Student: A helix tyrosine with acidic neighbours stands out at this site on our target, an AsnC family transcriptional regulator from Phyllobacteriaceae.

The target is: MKTVFVQLQCVPGQTYAVADELYEREVASELYSTSGDYDLMMKIYIEDDVDIGKFINENVANVPGIVRSLTTLTFKAF

The starting antibody Fv is: VH: QVQLVQSGAEVKKPGASVKVSCKAFGYTFTDHYMHWVRQAPGQGLEWVGWIYPGTGRTRYAQKFQGRVTMTRDTSISTAYMELSRLRSDDTAVYYCARVSIFLMGGIVSWGQGTMVTVSS VL: DIQMTQSPSSVSASVGDRVTIACQASQYSGHYYNWYQQRPGKAPQLLIYAISKLHSGVPSRFSGSGSGTDFTLTINSLQPEDFATYYCQQLKKGVYTFGGGTKLEIK

This is the structural model for those sequences.
């Protein structure tokens, strides 16, 4: 399993709609509302043999109401 | 402080219907799923279904499909569960329960429960 | 059909004991697995969400672990207030499924 963090900037007033859609897709292992330049922070576990970019595009990036996203890959937990 | 306050106990005959209410306090009613979970005397927890008050979307457990209807009135922050064609094995405590989408479907608030007794 | 098989159905233990309760899902659901405590005559309360995350106010003697479809709740150093019934729960495709429960009784 690979750990991936995704930060999401949402259309103003649509943060909960985006969060609700991500919840319905059951894709997140953790989901937070955040302050700053992004509105949501999501943690995902992705299987080692899965193309991360394709997974994000198919399961996350196409949620209505996302303005932009930042995907952070991880290599090792300390 | 979050609180879910349910309607009082009901005694019903087989074949009747029951409608249980759940009034929500202390949070934005339209932002959280409302679930219904029942527990027969001495038995475990059984999920009945959920409603999303913001949209009115619902999902019911297969066992209850066709007999249960979940509704809400957002003007008074109240959810309802109606169960029809009651049988003696529907005798249970019925809980309304608030879910946080940020806790991966964890149920974070429960009502006090409503006892529904179905007997001849 | 999704099933959550919980074991044991009951356990007797003493204050200070370590207890482990197991739950097995018939289908994988990522991290959508939660644990609840129900004291007699009370509504259930969330203990652990997302396999291993302690809900606010839950004592650190409670822990959750698991992977795939096998999950455990562990209670280290049981306290008198821990004698209750425990339920695991899965969320998959919008459907909630509870385990059968484990009654933890004082020895």
């Amino acid at each position: 399993m690979k750990t991936v963090f995704v930060q999401l900037q949402c259309v103003p007033g649509q943060t909960y709609a985006v969060a609700d859609e991500l919840y319905e897709r059951e894709v997140a292992s953790e989901l937070y509302s955040t302050s700053g330049d992004y509105d949501l922070m999501m943690k995902i576990y992705i299987e080692d043999d899965v193309d991360i970019g394709k997974f994000i595009n198919e399961n996350v990036a196409n949620v209505p109401g996302i303005v932009r996203s930042l995907t952070t890959l991880t290599f090792k937990a300390f | 402080q979050v609180q879910l306050v349910q309607s009082g106990a009901e005694v019903k005959k087989p074949g009747a219907s029951v409608k249980v209410s759940c009034k929500a306090f202390g949070y934005t009613f339209t932002d959280h799923y409302m679930h219904w979970v029942r527990q027969a005397p001495g038995q475990g927890l059984e999920w009945v279904g959920w409603i999303y008050p913001g949209t009115g979307r619902t999902r019911y457990a297969q066992k209850f499909q066709g007999r249960v209807t979940m509704t809400r009135d957002t003007s008074i922050s109240t959810a309802y569960m109606e169960l029809s064609r009651l049988r003696s094995d529907d005798t249970a405590v019925y809980y309304c329960a608030r879910v946080s989408i940020f806790l991966m479907g964890g149920i974070v608030s429960w009502g006090q429960g409503t006892m529904v007794t179905v007997s001849s | 059909d999704i099933q959550m098989t919980q074991s044991p159905s009951s356990v007797s233990a003493s204050v200070g004991d370590r207890v482990t309760i197991a739950c097995q899902a018939s289908q994988y659901s990522g991290h959508y697995y939660n644990w609840y405590q129900q004291r007699p005559g009370k509504a259930p309360q969330l203990l652990i969400y997302a396999i291993s995350k302690l809900h606010s106010g839950v004592p650190s003697r409670f822990s959750g672990s698991g992977s795939g479809t096998d999950f455990t709740l562990t209670i280290n150093s049981l306290q008198p207030e821990d004698f209750a019934t425990y339920y695991c729960q899965q969320l998959k495709k919008g459907v909630y499924t509870f385990g059968g429960g484990t009654k933890l009784e004082i020895k």

Tutor: That is target Y23, touched by both heavy and light chains. Numbering runs sequentially along each chain. Every structure and outcome here is a model's prediction, plausible but never measured.

Student: The first trial is heavy F102→Y/light K53→L. Heavy F102 nestles among target Y16, A19, L31, Y32 and L40, while light K53 salt-bridges target E30. Is this a downgrade?

Tutor: Yes, a large predicted downgrade, with no reliable pose. A hydroxyl may suit that greasy patch poorly, or the lost charge may matter.

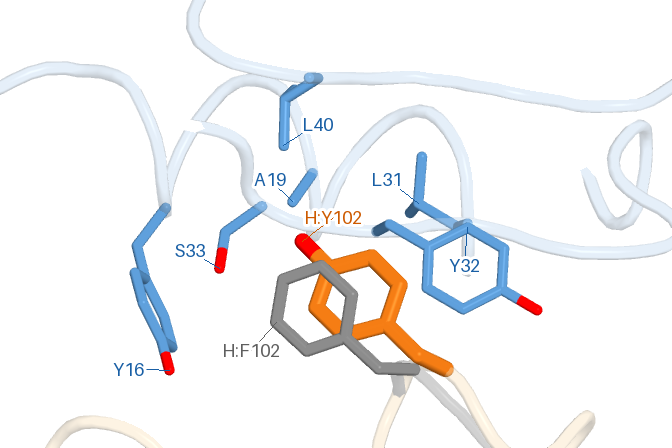
Heavy F102→Y overlaid on the earlier pose, old side chain gray and new orange, with target residues including Y16, L31 and L40 in blue. Dashes in these pictures mark polar contacts in a single prediction; some don't hold up in repeat predictions, and the text doesn't count them.

Student: After heavy F102→Y/light L91→V, which also shortens a contact with target Y23, is binding more or less avid?

Tutor: Far less avid, the model suggests, and the pose is uncertain. Suspicion falls on the shared tyrosine, though neither trial isolates it.

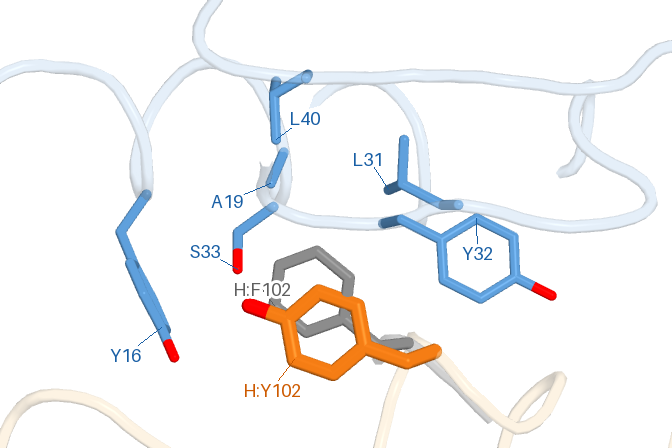
Heavy F102→Y overlaid near target Y16, A19, L31 and L40.

Student: Heavy R57 pairs with target D20 and E24, heavy V99 grazes target Y23, and light Y96 hydrogen-bonds to it. Would heavy R57→K/heavy V99→K/light Y96→Q outcompete the incumbent?

Tutor: No, it is expected to lose badly. No clear pose emerges; perhaps lysine cannot span both acids as arginine does.

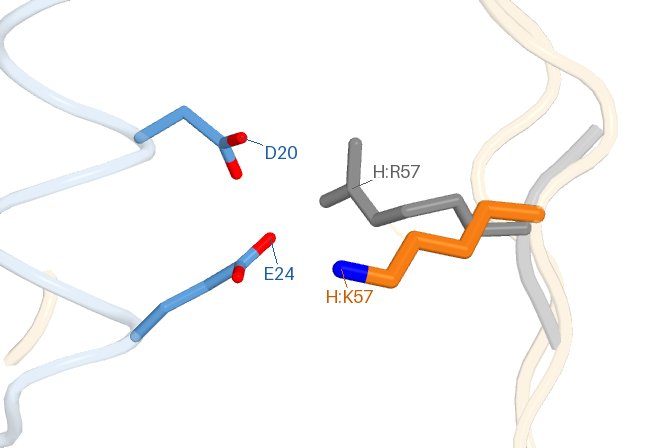
Heavy R57→K overlaid near target D20 and E24.

Student: Is heavy I101→F/heavy G105→L bad news? The isoleucine rests against target A19 and Y23, and the glycine brushes that same tyrosine.

Tutor: Yes, very bad news for predicted binding. With no dependable pose, crowding against the helix is only an inference.

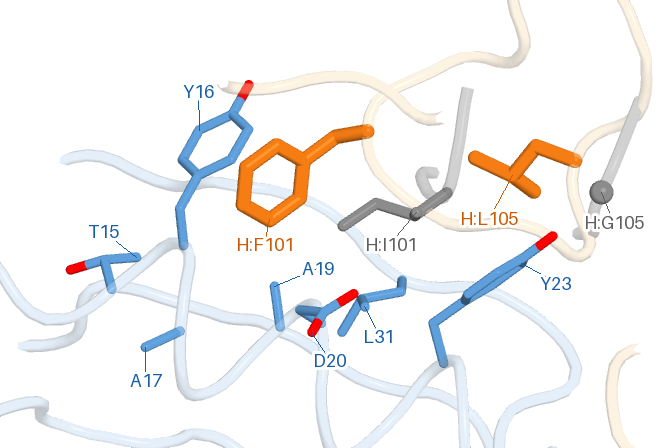
Heavy I101→F/heavy G105→L overlaid near target A19, D20 and Y23.

Student: Predict target engagement for heavy D31→L/heavy I101→F. The aspartate lies against target Y16.

Tutor: Probably much weaker, with no settled placement in the model. Phenylalanine at heavy 101 recurs, hinting that a ring is too bulky there.

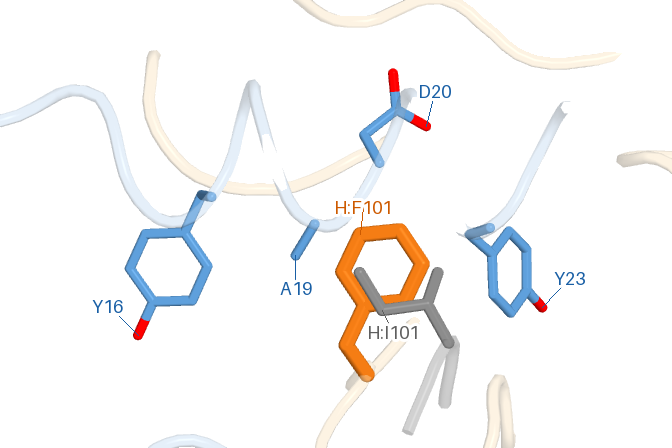
Heavy I101→F with target Y16, A19 and Y23.

Student: Heavy I101→Y/light H31→Q changes that isoleucine and a histidine touching target S29 and Y45. Should we consider it a downgrade?

Tutor: Yes, a steep computed downgrade. The pose is unresolved, but another ring at heavy 101 fits the crowding idea.

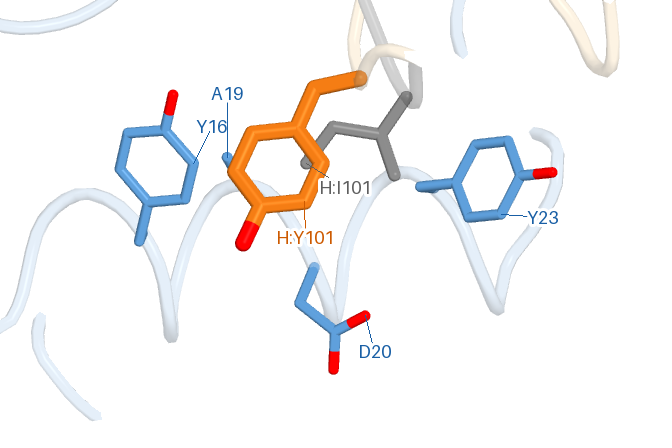
Heavy I101→Y overlaid near target A19, D20 and Y23.

Student: Heavy V99 skims target Y23 and light L91 leans on it. Does heavy V99→I/light L91→I bind more or less avidly?

Tutor: Much less avidly, by prediction. No trustworthy contacts are available to explain why such mild mutations cost so much.

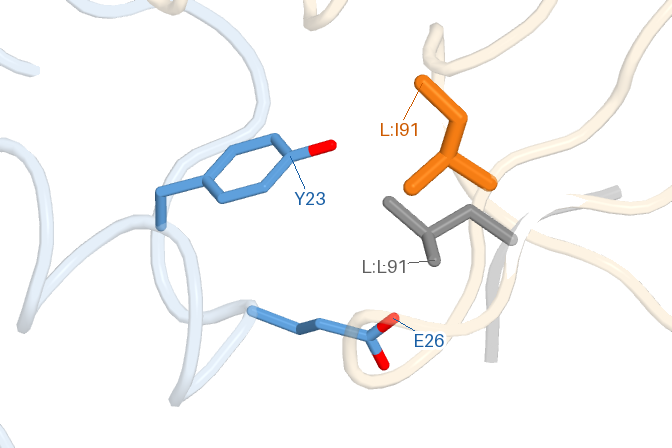
Light L91→I with target Y23 and E26.

Student: Would heavy Y52→R/heavy I101→V outcompete the incumbent? The tyrosine touches target D20, and the isoleucine target A19 and Y23.

Tutor: Yes, it is predicted to win, and becomes the incumbent. Heavy R52 salt-bridges target D20 and E24, while the smaller valine keeps both contacts. Heavy Y33 and R57 lose their bonds to target D20, and heavy Y33 now also rests against target E24. Extra positive charge plausibly suits these acids, though either mutation could be responsible.

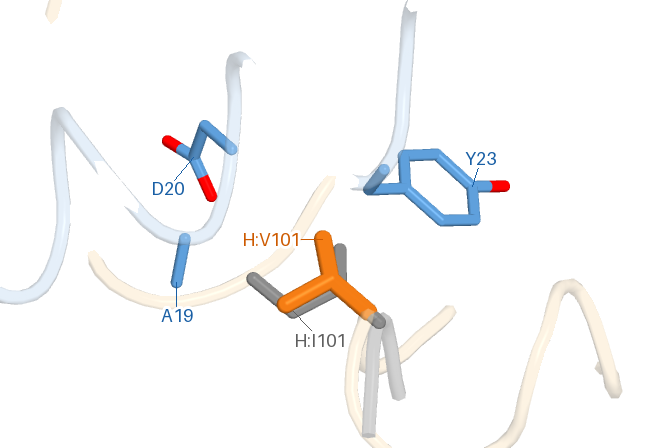
Heavy I101→V with target A19, D20 and Y23.

Student: Is heavy Y33→R/heavy R52→H/heavy F102→L bad news? The first two residues bond to the target's acidic helix, and the third covers the patch around target L31.

Tutor: Yes, the prediction is far worse, without a credible pose. Histidine is mostly neutral and leucine covers less surface, so both charge pairing and packing may suffer.

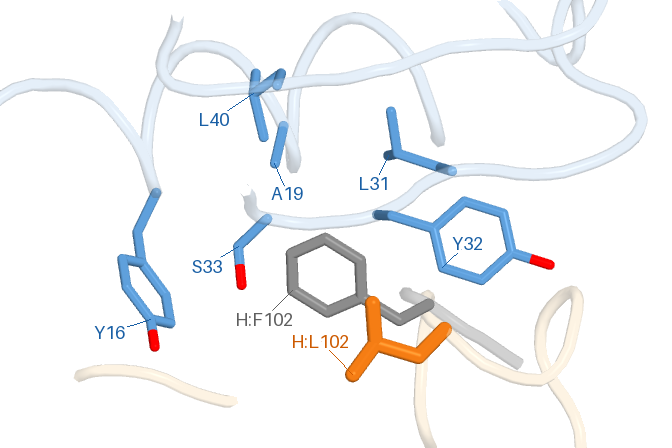
Heavy F102→L overlaid near target Y16, L31, Y32 and L40.

Student: Predict engagement after heavy M104→L/light H31→F/light I51→V. The methionine lies along target A28 through L31, the histidine meets target S29 and Y45, and the isoleucine has no steady target contact.

Tutor: Much stronger engagement is expected, so all three carry forward. Heavy L104 keeps only target A28 and S29, light F31 keeps the histidine's partners, and light V51 stays off the interface. A less flexible side chain and a greasier ring may fit better, but the contacts alone don't explain the gain.

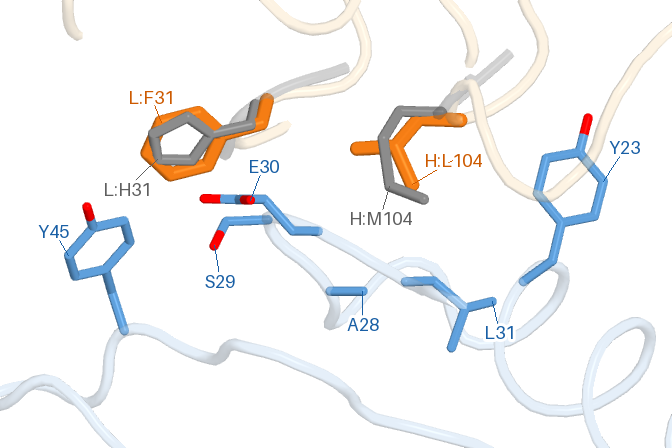
Heavy M104→L/light H31→F with target A28, S29 and Y45.

Student: Is heavy G105→R/light F31→P/light K92→R a downgrade? It replaces that ring on target S29 and Y45, plus residues grazing target Y23 and E26.

Tutor: Yes, a severe one in the model, which finds no convincing pose. Proline may distort the loop, and arginine may not fit where glycine sits.

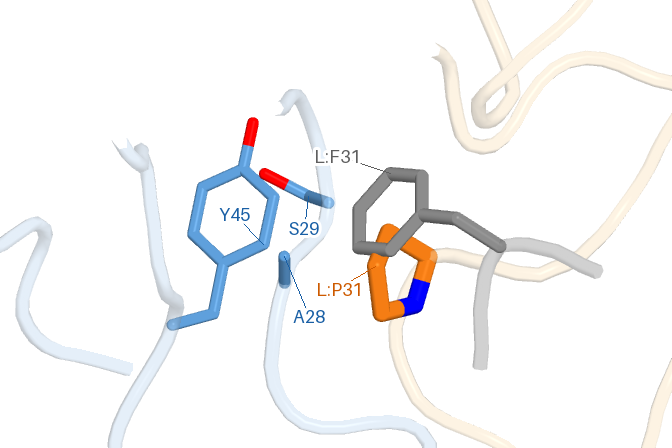
Light F31→P with target A28, S29 and Y45.

Student: After heavy V101→L/light K92→R, is binding more or less avid? The valine contacts target A19 and Y23, and the lysine scarcely reaches target E26.

Tutor: Predicted binding is far less avid, and placement uncertain. Heavy 101 may prefer branching next to the backbone, as in valine and isoleucine, although light K92→R also appears in the previous loss.

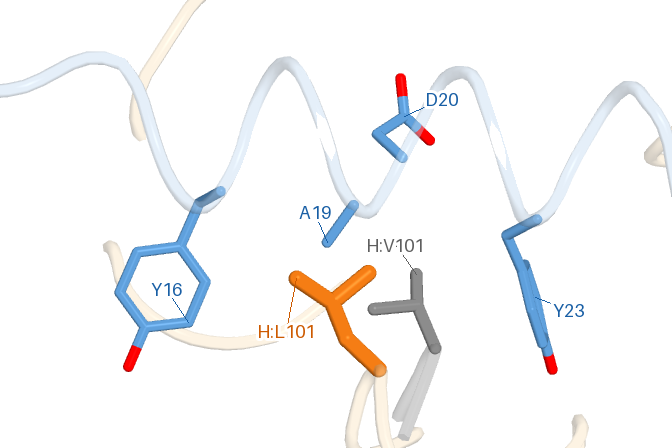
Heavy V101→L with target A19, D20 and Y23.

Student: Would heavy Y33→K/light Y32→N/light A50→Q beat the incumbent? Both tyrosines touch target Y23, the heavy one hydrogen-bonding to target E24 and the light one to target A28's backbone. The alanine brushes target S29.

Tutor: No, it loses heavily in the model, with no firm pose. Removing both rings probably sacrifices packing and hydrogen bonds together.

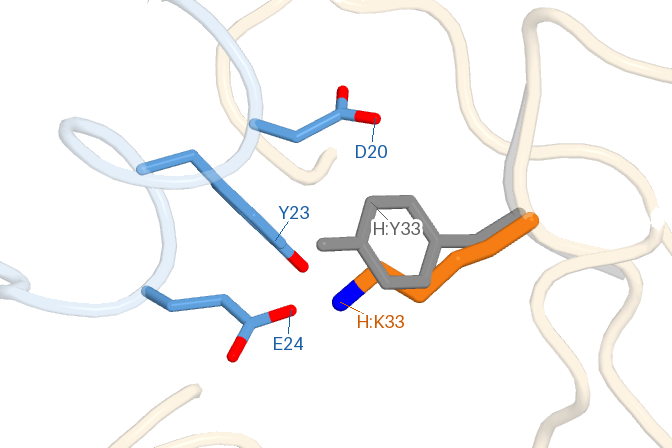
Heavy Y33→K overlaid near target D20, Y23 and E24.

Student: Is heavy R52→H/heavy R57→Y/heavy G105→A bad news? The arginines now pair with target D20 and E24 respectively, and the glycine skims target Y23.

Tutor: Yes, computed binding drops sharply. The pose is undetermined, but leaving both acids without their positive partners is a likely cause.

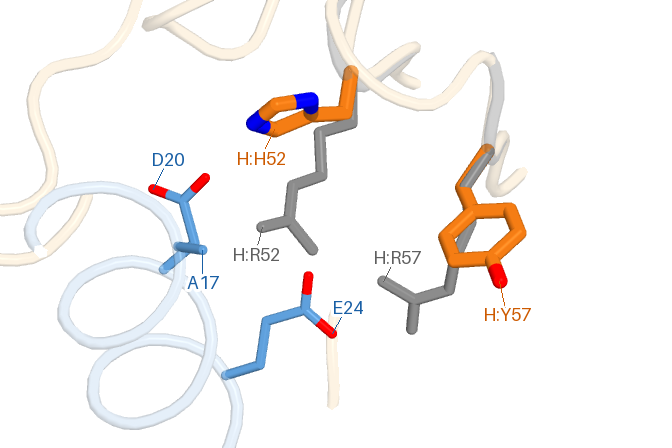
Heavy R52→H/heavy R57→Y overlaid near target A17, D20 and E24.

Student: What happens to engagement with heavy D31→N/light Y96→W? The aspartate meets target Y16, and the tyrosine now only grazes target Y23.

Tutor: Essentially no change is predicted, so the incumbent stays. Both replacements keep those contacts, though heavy F102 loses target Y16. The charge at heavy 31 seems dispensable.

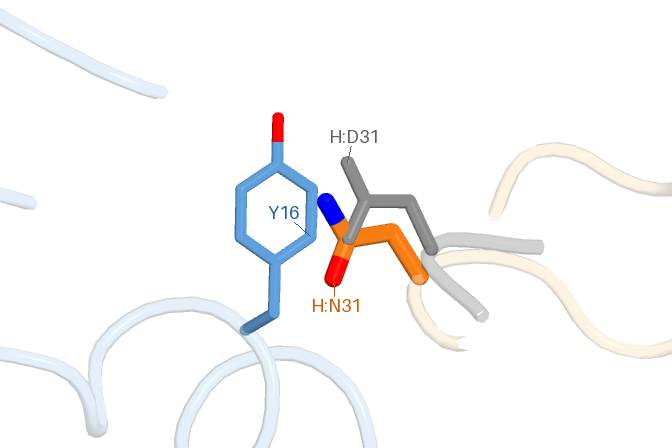
Heavy D31→N with target Y16.

Student: Is heavy R52→P/light F31→S/light Y96→V a downgrade? The arginine pairs with target D20, the phenylalanine touches target S29 and Y45, and the tyrosine brushes target Y23.

Tutor: Yes, a large predicted downgrade. The pose shifts and none of the replacements holds a steady contact. Heavy R57 also loses target E24, and light Y32 its bond to target A28, suggesting that these anchors support one another.

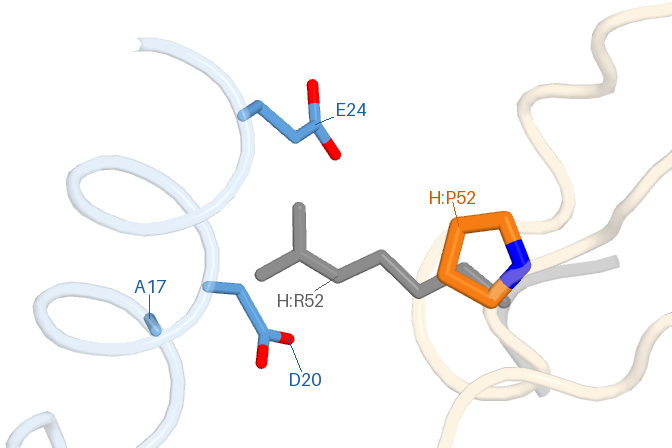
Heavy R52→P with target A17, D20 and E24.

Student: Which design comes out best overall?

Tutor: The one carrying heavy Y52→R/heavy I101→V/heavy M104→L/light H31→F/light I51→V. Its predicted binding is far better than the start's, with moderate confidence in the interface.

Its sequence is: VH: QVQLVQSGAEVKKPGASVKVSCKAFGYTFTDHYMHWVRQAPGQGLEWVGWIRPGTGRTRYAQKFQGRVTMTRDTSISTAYMELSRLRSDDTAVYYCARVSVFLLGGIVSWGQGTMVTVSS VL: DIQMTQSPSSVSASVGDRVTIACQASQYSGFYYNWYQQRPGKAPQLLIYAVSKLHSGVPSRFSGSGSGTDFTLTINSLQPEDFATYYCQQLKKGVYTFGGGTKLEIK

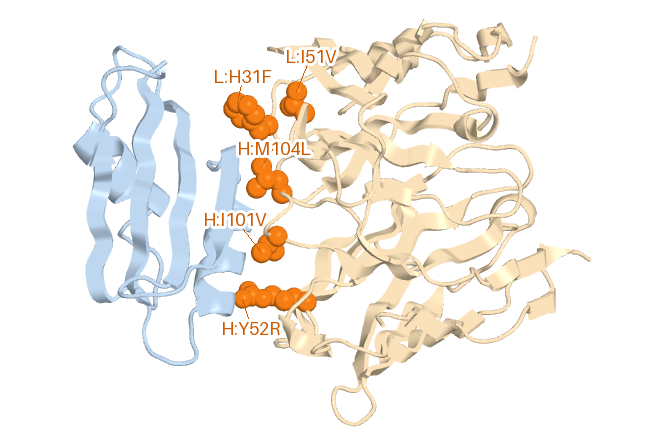
The final complex, with the target pale blue, the binder pale orange and the mutated side chains as orange spheres.

Student: So what does this target want from a binder?

Tutor: Along the helix, the predictions favor arginines at heavy 52 and 57 for target D20 and E24, and a compact branched residue at heavy 101. Heavy Y33, light Y32 and light L91 surround target Y23, while heavy F102 fills the neighbouring hydrophobic patch.

Around target S29, they favor leucine at heavy 104 and phenylalanine at light 31. Light K53 pairs with target E30, and the backbone of light K93 and G94 hydrogen-bonds to target E26.

They argue against rings or leucine at heavy 101, tyrosine or leucine at heavy 102, replacing heavy G105, and stripping the arginines or aromatic anchors. Every trial combines mutations, so each preference remains an inference.